# Designing an antibody Fv against NusB

An exposed isoleucine, set on a helix among charged and aromatic neighbours, marked this site on NusB, a transcription antitermination protein from Francisellaceae.

Target sequence: MKTTARARNNARLYAVQALYQKKIADNTFSELKIQYYADNADRHYTDWDLFYRLIDAVKTNQDTIDKYIKENSSNGVESINYVDYAVLQVAIAELIECLENPYQVIIKEYVEICYSMGTEEGYKFINAVLQNLAKSIRCEE

Starting Fv: VH: QVQLQESGPGLVKPSQTLSLTCSFSGFSSSISSMDAGWIRQPSGKGLEWLAYIFRSGRTVYNPSLKSRLTISKDTSKNQVSLKITSVTAADTAVYFCARLKGQYLDYWGQGTLVTVSS VL: DIQMTQSTSSLSASVGDRVTITCRASQRISNYLAWYQQKPGKAVKLLIYYASNLGSGVPSRFSGSGSGTDYTLTISSLQQEDFATYFCQQLMYPPFTFGQGTKLEIK

Co-folded model of the target and the binder:
Amino acid sequence: MKTTARARNNARLYAVQALYQKKIADNTFSELKIQYYADNADRHYTDWDLFYRLIDAVKTNQDTIDKYIKENSSNGVESINYVDYAVLQVAIAELIECLENPYQVIIKEYVEICYSMGTEEGYKFINAVLQNLAKSIRCEE
Amino acid sequence: QVQLQESGPGLVKPSQTLSLTCSFSGFSSSISSMDAGWIRQPSGKGLEWLAYIFRSGRTVYNPSLKSRLTISKDTSKNQVSLKITSVTAADTAVYFCARLKGQYLDYWGQGTLVTVSS
Amino acid sequence: DIQMTQSTSSLSASVGDRVTITCRASQRISNYLAWYQQKPGKAVKLLIYYASNLGSGVPSRFSGSGSGTDYTLTISSLQQEDFATYFCQQLMYPPFTFGQGTKLEIK
Repeated sequence: MKTTARARNNARLYAVQALYQKKIADNTFSELKIQYYADNADRHYTDWDLFYRLIDAVKTNQDTIDKYIKENSSNGVESINYVDYAVLQVAIAELIECLENPYQVIIKEYVEICYSMGTEEGYKFINAVLQNLAKSIRCEE
Repeated sequence: QVQLQESGPGLVKPSQTLSLTCSFSGFSSSISSMDAGWIRQPSGKGLEWLAYIFRSGRTVYNPSLKSRLTISKDTSKNQVSLKITSVTAADTAVYFCARLKGQYLDYWGQGTLVTVSS
Repeated sequence: DIQMTQSTSSLSASVGDRVTITCRASQRISNYLAWYQQKPGKAVKLLIYYASNLGSGVPSRFSGSGSGTDYTLTISSLQQEDFATYFCQQLMYPPFTFGQGTKLEIK
């Protein structure tokens, strides 16, 4: 039932990569789920159930996620690079739908993903946005 | 009004290549914005998934048929095709095409029987 | 490969009956399951997607339930047109396998 932290973090990393891919190519959410599993199932132990759930959560909450990102981008949405945007999409989706995962863990893991994939300074922006959104999305924690 | 129609040879000899087409009609958009798949049903048997093709052009195949399958689109003709090489009697089946919406097959054709016999 | 098992291959019922058809997956599929209806000479029809969502134009007497590995299709009051073969399919991981089918026959 419960997977390891590493397997869950691999799922988060793949989800960010998939949303980045969707931003630069014309893939559907269903295609991305199938593609990433088919390409990567043998490589690293991954919580594929969490991966699918994250992709579905982004799809379901697209308008809400885009609104939250816009409201938290003082320099305008167009200043956010595609990697950072993908990180925000998946992180916000997990905050909204994966209530069993503590928001502190979610923020920590996506900040680390941003640091490894994005610009070195982008993680500060990601952390600030997610800390602010967690206050309203997870106000009962 | 919305219709998928399979077309195939009816009879194919062993070792030959089986070629099928699926024509899409009555949809408001072209197959360039749709995903599709092929499924078969051998006589008296269950359904077997063969392949999907996505709007991006990416494909995924049933590994049990290994590299014998090719699924493709012709957007100018609004058609999806399937080829199966080196056929045997085990490939005798009714072949269905279907539209993939999300991960589910929401519209199917009526199917076309293909018999592999010498 | 994920095996999908419909333990009943044939089931007899009368118009008006409540009917349940079951499907078991060999591993967890997290509600990535569909139910289809097949009648001879007709296109296969999607009834249920994501385990419990009703397909477009499908009568409300059809419902789906279950989670994990065990899933159920229910017809609350059987109609004459419901005599058919019913298949489940898992859609989590390729190959996207089907159950062997359950034929629903007139008693």

Every effect described here rested on how a structure prediction model rated the interface, so structures and outcomes alike were computed, not measured. Numbering is sequential along each chain. Binder residues carry HC (heavy chain) or LC (light chain), and all others belong to the target.

In the starting model, HC Phe54, HC Val60 and LC Phe96 surrounded that isoleucine, Ile34, while LC Tyr93 lay against Tyr37, Trp48 and Tyr52. Each mutant was built on the best design so far, called the template, and compared with it.

## LC Y32P

Introducing LC Y32P was predicted to lower binding, so the template stayed. In CDR-L1, LC Tyr32 had rested on Tyr52 and hydrogen-bonded to Asp56. Proline made no lasting contact, and nearby LC contacts with Asp49 and Tyr52 also disappeared. Lacking both the aromatic ring and the hydroxyl, proline may also have distorted the loop.

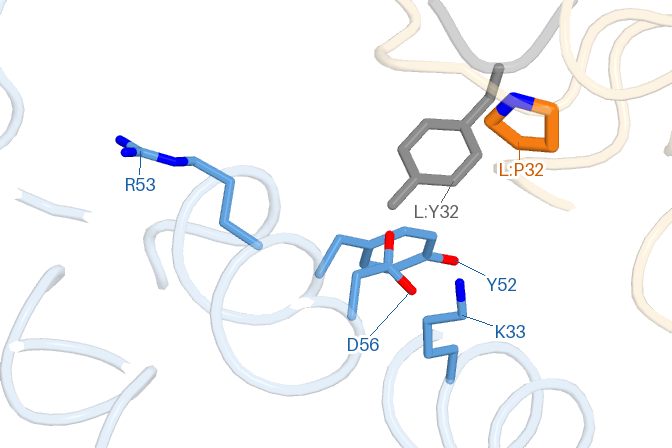
LC Y32P near Tyr52 and Asp56, with the old side chain gray, the new one orange and target residues blue. Only one of the repeated predictions is pictured each time, with dashes for its possible hydrogen bonds; some don't hold up in repeat predictions, and the text doesn't count them.

## LC S30D

LC S30D was predicted to roughly preserve affinity and was not adopted. The CDR-L1 serine had hydrogen-bonded to Asp49, whereas aspartate placed a like charge beside it. New hydrogen bonds from LC Tyr93 to Asp49 may have offset the repulsion.

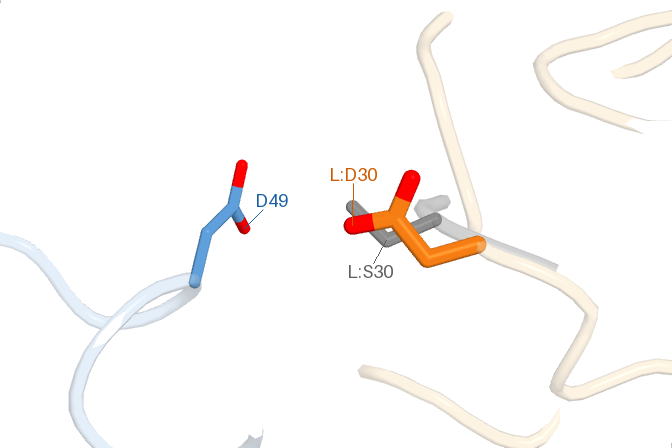
LC S30D beside Asp49.

## HC F54R/V60R

HC F54R/V60R greatly weakened modelled binding and was discarded. Both CDR-H2 residues had touched Ile34, with the phenylalanine also meeting Glu31. The mutant could not be placed reliably. Long, charged side chains plausibly suited the isoleucine poorly, although neither mutation was tested alone.

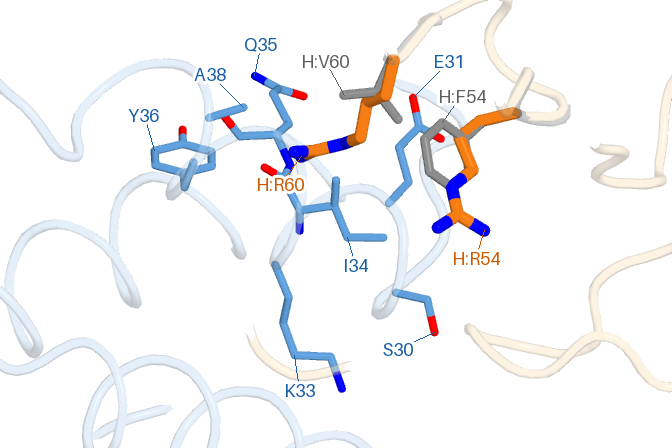
HC F54R/V60R laid onto the template's pose, near Glu31, Ile34 and Gln35.

## HC R58S/LC Y32F

Introducing HC R58S/LC Y32F lowered predicted binding sharply, leaving the template in place. HC Arg58 in CDR-H2 had contacted Gln35 and formed a salt bridge with Asp39. Serine lacked that charge, and phenylalanine lacked the hydroxyl that LC Tyr32 had offered Asp56. With no dependable pose, the cost could not be assigned to either.

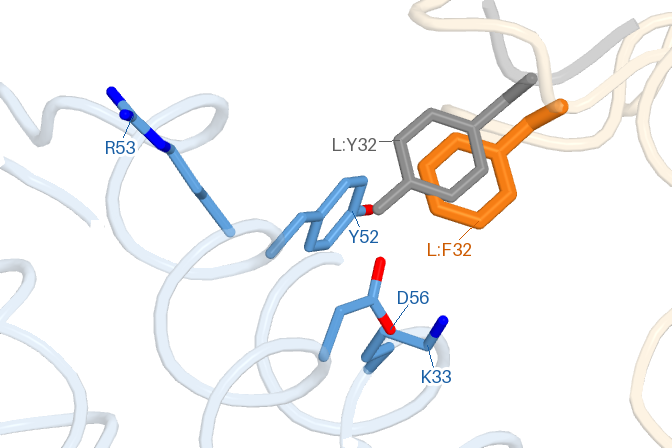
LC Y32F near Tyr52 and Asp56.

## HC F54V/LC F96Y

HC F54V/LC F96Y was predicted to reduce affinity greatly and was dropped. Both phenylalanines had bordered Ile34, and the mutant's position was uncertain. Valine may have left a gap, or the added hydroxyl in CDR-L3 may have been costly to bury.

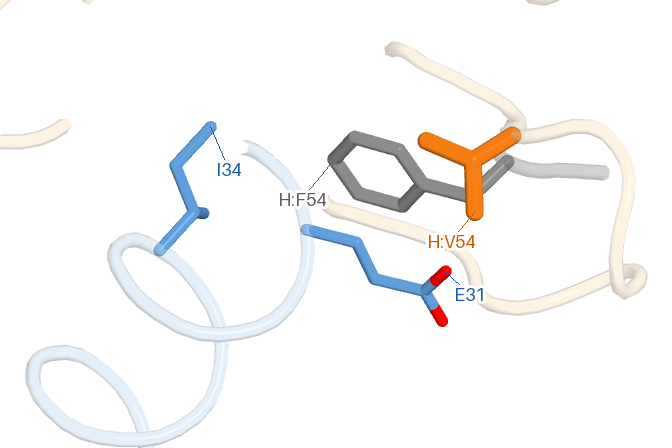
HC F54V superimposed on the template's pose, beside Glu31 and Ile34.

## HC S56D/LC Y93R

HC S56D/LC Y93R severely weakened computed binding and was set aside. No trustworthy pose emerged, but the old contacts suggested possible causes. Aspartate brought negative charge where HC Ser56 had hydrogen-bonded to Glu31, and arginine replaced the ring that had lain against Tyr37, Trp48 and Tyr52.

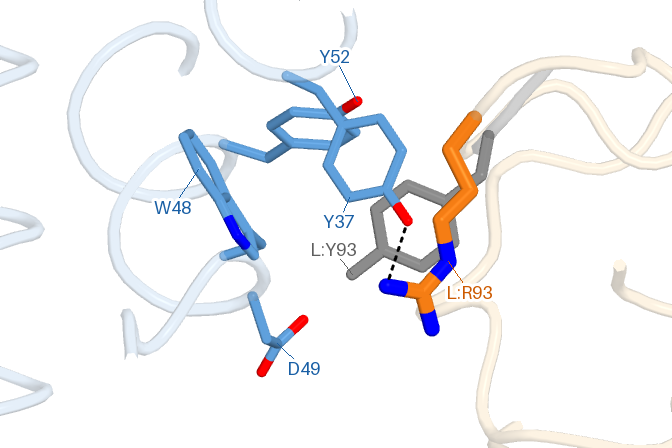
LC Y93R among Tyr37, Trp48, Asp49 and Tyr52.

## HC D35E/R58S

Introducing HC D35E/R58S raised predicted binding, and this mutant became the template. In CDR-H1, HC Asp35 had only grazed Thr28. The longer glutamate reached it and formed a hydrogen bond, despite approaching Glu31. HC Ser58 exchanged the arginine's Gln35 and Asp39 contacts for a hydrogen bond to Glu31, while HC Arg55 gained a salt bridge with Asp26, near the like-charged Lys22.

Neither mutation could be credited alone. However, HC R58S was tolerated here, which cast suspicion on LC Y32F in the earlier pairing.

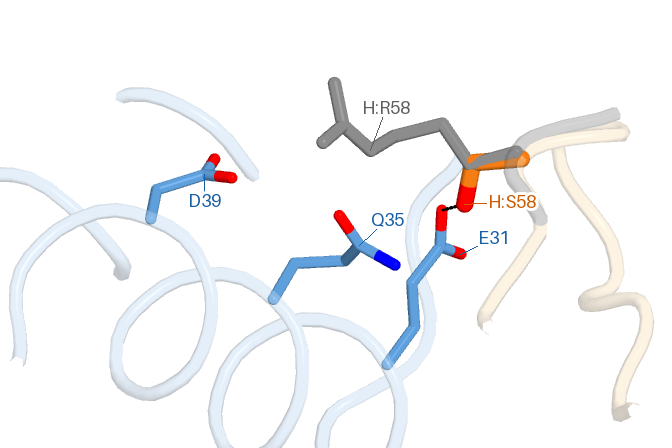
HC R58S near Glu31, Gln35 and Asp39.

## LC S30R

LC S30R was predicted to keep affinity near the template's and was not retained. Arginine replaced the hydrogen bond to Asp49 with a salt bridge but also pressed against Arg53. Attraction and repulsion may have cancelled on this mixed patch.

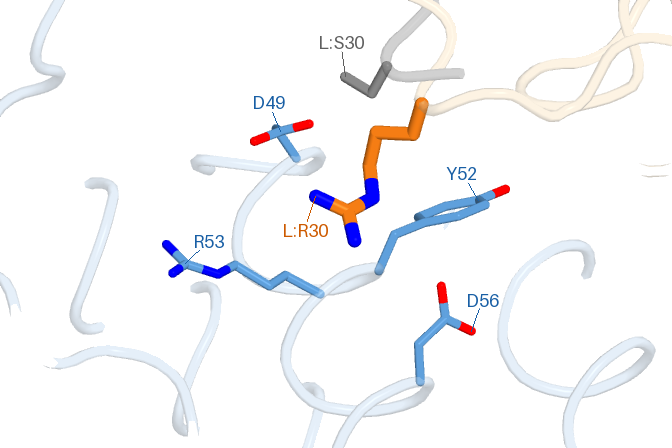
LC S30R beside Asp49 and Arg53.

## HC S58A/LC F96W

HC S58A/LC F96W greatly weakened predicted binding and was rejected. Alanine lost the hydrogen bond to Glu31, while tryptophan still touched Ile34. The HC Thr59 backbone also let go of Gln35, and LC Tyr93 left Tyr52. The missing hydroxyl, the bulkier ring or both could have been responsible.

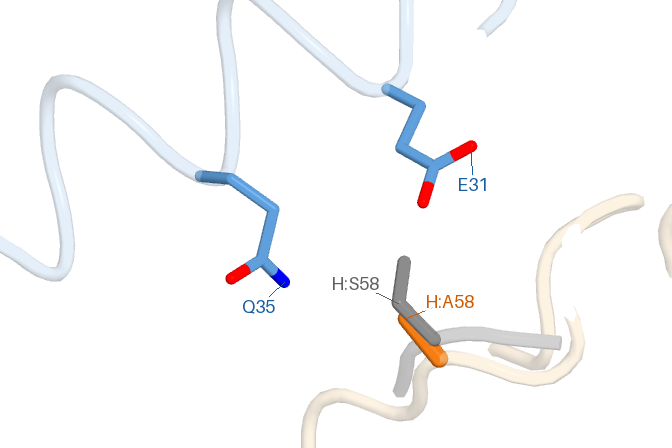
HC S58A beside Glu31 and Gln35.

## HC R55K/G102D

Introducing HC R55K/G102D was predicted to raise binding, and both mutations were carried forward. Lysine kept the Asp26 salt bridge and the Thr28 contact without arginine's close approach to Lys22. In CDR-H3, aspartate traded glycine's backbone hydrogen bond to target Ser30 for a salt bridge with Lys59. Better charge matching at either position could have explained the gain.

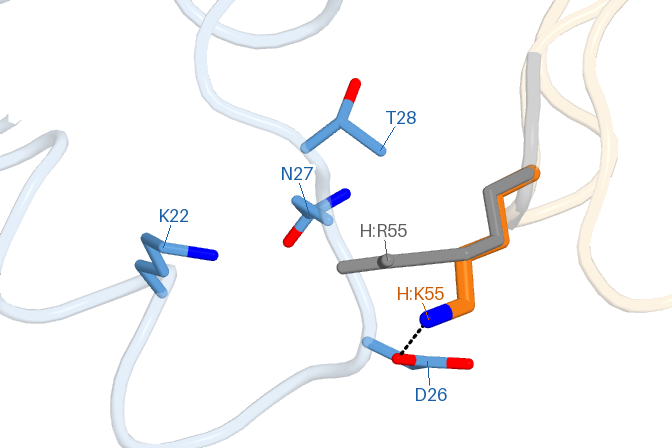
HC R55K near Lys22, Asp26 and Thr28.

## HC F54H/LC Y32I

HC F54H/LC Y32I was predicted to reduce affinity steeply, so the template stood. Histidine retained the ring's contacts with Glu31, Ile34 and Gln35. Isoleucine still met Tyr52 but could not hydrogen-bond to Asp56, and HC Gln103 slipped off target Ser30. The lost hydrogen bond and the more polar ring beside Ile34 were both plausible causes.

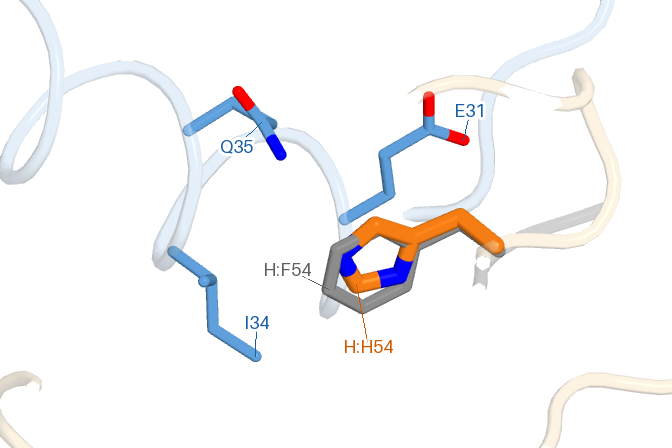
HC F54H beside Glu31, Ile34 and Gln35.

## HC Q103D

HC Q103D strengthened modelled binding and entered the template. The CDR-H3 glutamine had touched target Ser30 and hydrogen-bonded to Lys33. Aspartate formed a salt bridge with Lys33 and hydrogen-bonded to that serine through both backbone and side chain. HC Tyr52 also settled against Ile34, and HC Asp102 against Lys59. These gains apparently outweighed repulsion from nearby Asp56.

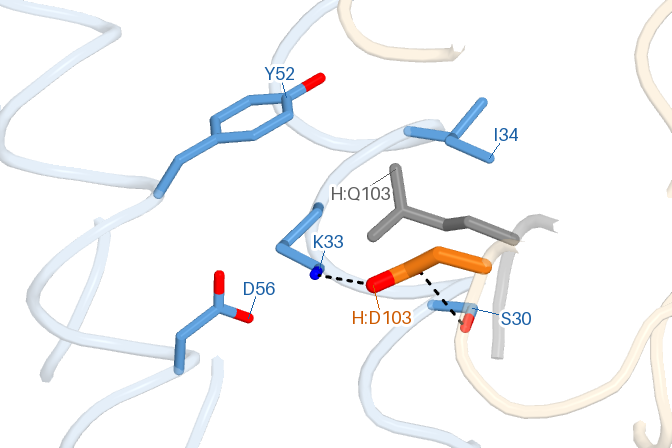
HC Q103D near target Ser30, Lys33 and Asp56.

## LC P94W

Introducing LC P94W lowered predicted binding, so the CDR-L3 proline stayed. Tryptophan kept the Tyr37 contact and added Ala38, but packing was lost between HC Phe54 and Gln35, HC Asp102 and Lys59, and LC Tyr93 and target Tyr52. The large ring may have nudged the wider interface out of position.

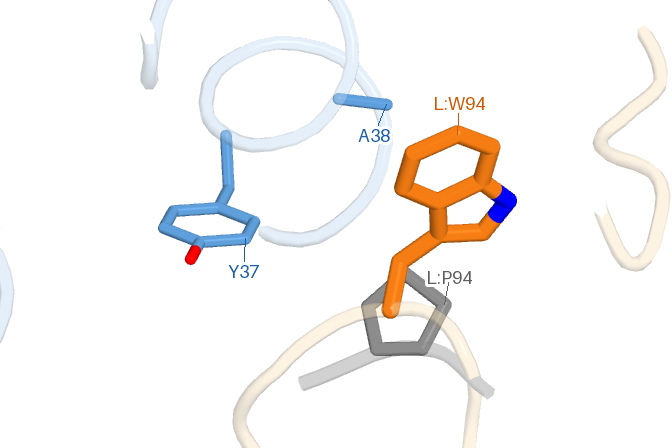
LC P94W beside Tyr37 and Ala38.

## HC K55R/LC P94I

HC K55R/LC P94I was predicted to leave affinity about level and was not kept. The restored arginine held the salt bridge and added a hydrogen bond to the Asp26 backbone, but again approached Lys22. Isoleucine touched Ala38 instead of Tyr37, and LC Tyr32 gained a hydrogen bond to Lys33. The same Lys59 and Tyr52 packing vanished as with LC P94W, so those losses alone did not explain that mutant's decline.

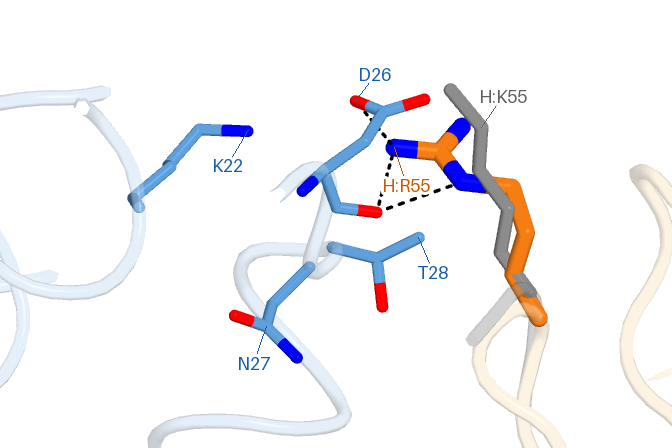
HC K55R near Lys22, Asp26 and Thr28.

## HC D103Q/LC P94F

HC D103Q/LC P94F greatly weakened computed binding and was discarded. Glutamine reduced the Lys33 salt bridge to a hydrogen bond. Phenylalanine still met Tyr37, but HC contacts with Gln35 and packing against Lys59 were lost. Undoing a favorable mutation probably contributed, perhaps compounded by another aromatic ring at LC position 94.

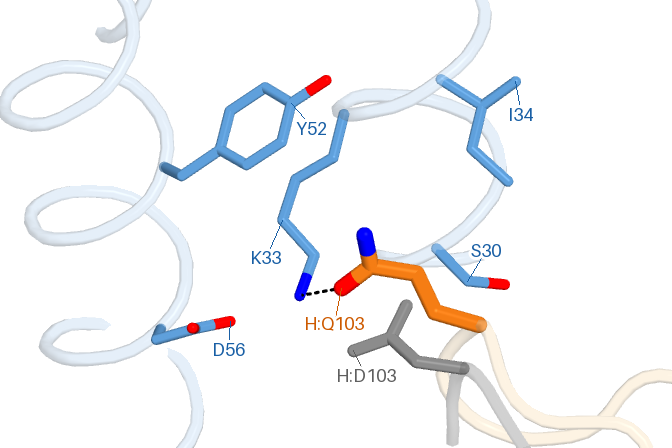
HC D103Q near target Ser30, Lys33 and Ile34.

## LC S30V/M92T

Introducing LC S30V/M92T was predicted to lower binding, and the template remained. Valine touched Asp49 but could not hydrogen-bond to it. Threonine in CDR-L3 kept methionine's packing and backbone hydrogen bond with target Tyr52 but no longer reached Asp49. A poorer fit around that aspartate was a possible cause, although new hydrogen bonds from LC Tyr93 to Asp49 and LC Tyr32 to Lys33 left the contacts inconclusive.

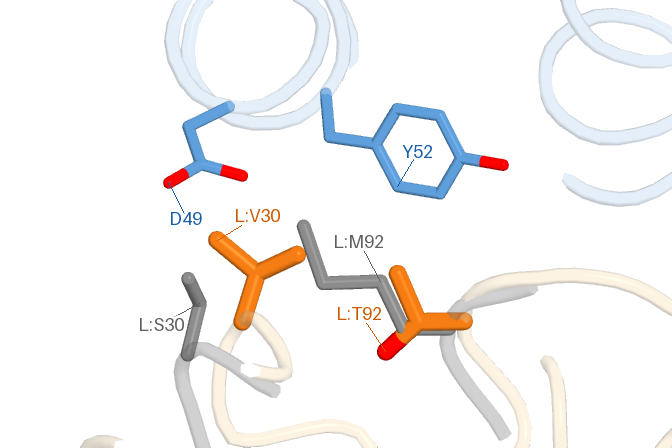
LC S30V/M92T beside Asp49 and Tyr52.

## The resulting design

The best design carried HC D35E/R55K/R58S/G102D/Q103D with an unchanged LC. Its interface was modelled with confidence, and its predicted binding was far stronger than that of the starting Fv.

Final Fv: VH: QVQLQESGPGLVKPSQTLSLTCSFSGFSSSISSMEAGWIRQPSGKGLEWLAYIFKSGSTVYNPSLKSRLTISKDTSKNQVSLKITSVTAADTAVYFCARLKDDYLDYWGQGTLVTVSS VL: DIQMTQSTSSLSASVGDRVTITCRASQRISNYLAWYQQKPGKAVKLLIYYASNLGSGVPSRFSGSGSGTDYTLTISSLQQEDFATYFCQQLMYPPFTFGQGTKLEIK

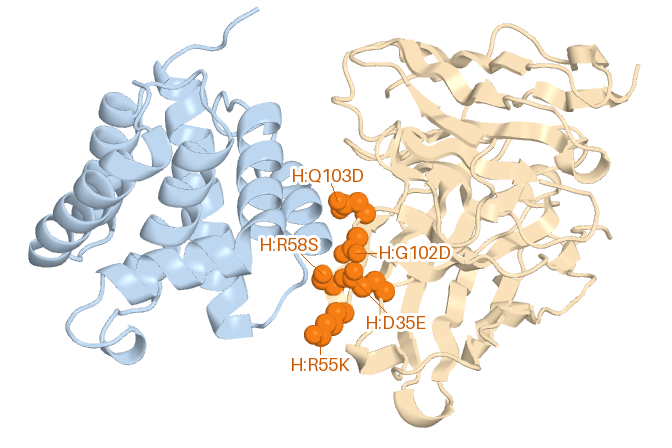
The final complex, with the target pale blue, the binder pale orange and side chains that differ from the start as orange spheres.

## What this target wanted from a binder

The predictions favored a nonpolar collar around Ile34, formed by HC Phe54, HC Val60 and LC Phe96. They also favored keeping LC Tyr93 on the aromatic patch and LC Tyr32, with its hydroxyl, beside Tyr52 and Asp56. Most of that evidence came from paired mutations.

The predicted gains lay on the polar rim. The favored set placed aspartates at HC positions 102 and 103 opposite Lys59 and Lys33, a basic residue at HC 55 opposite Asp26, glutamate at HC 35 reaching Thr28, and serines at HC 56 and 58 beside Glu31. Only HC Q103D was isolated as a gain.

Charge of either sign at LC 30 brought no predicted benefit. The models favored avoiding polar or resized side chains around Ile34, large aromatics at LC 94, and replacement of LC Tyr32 or LC Tyr93.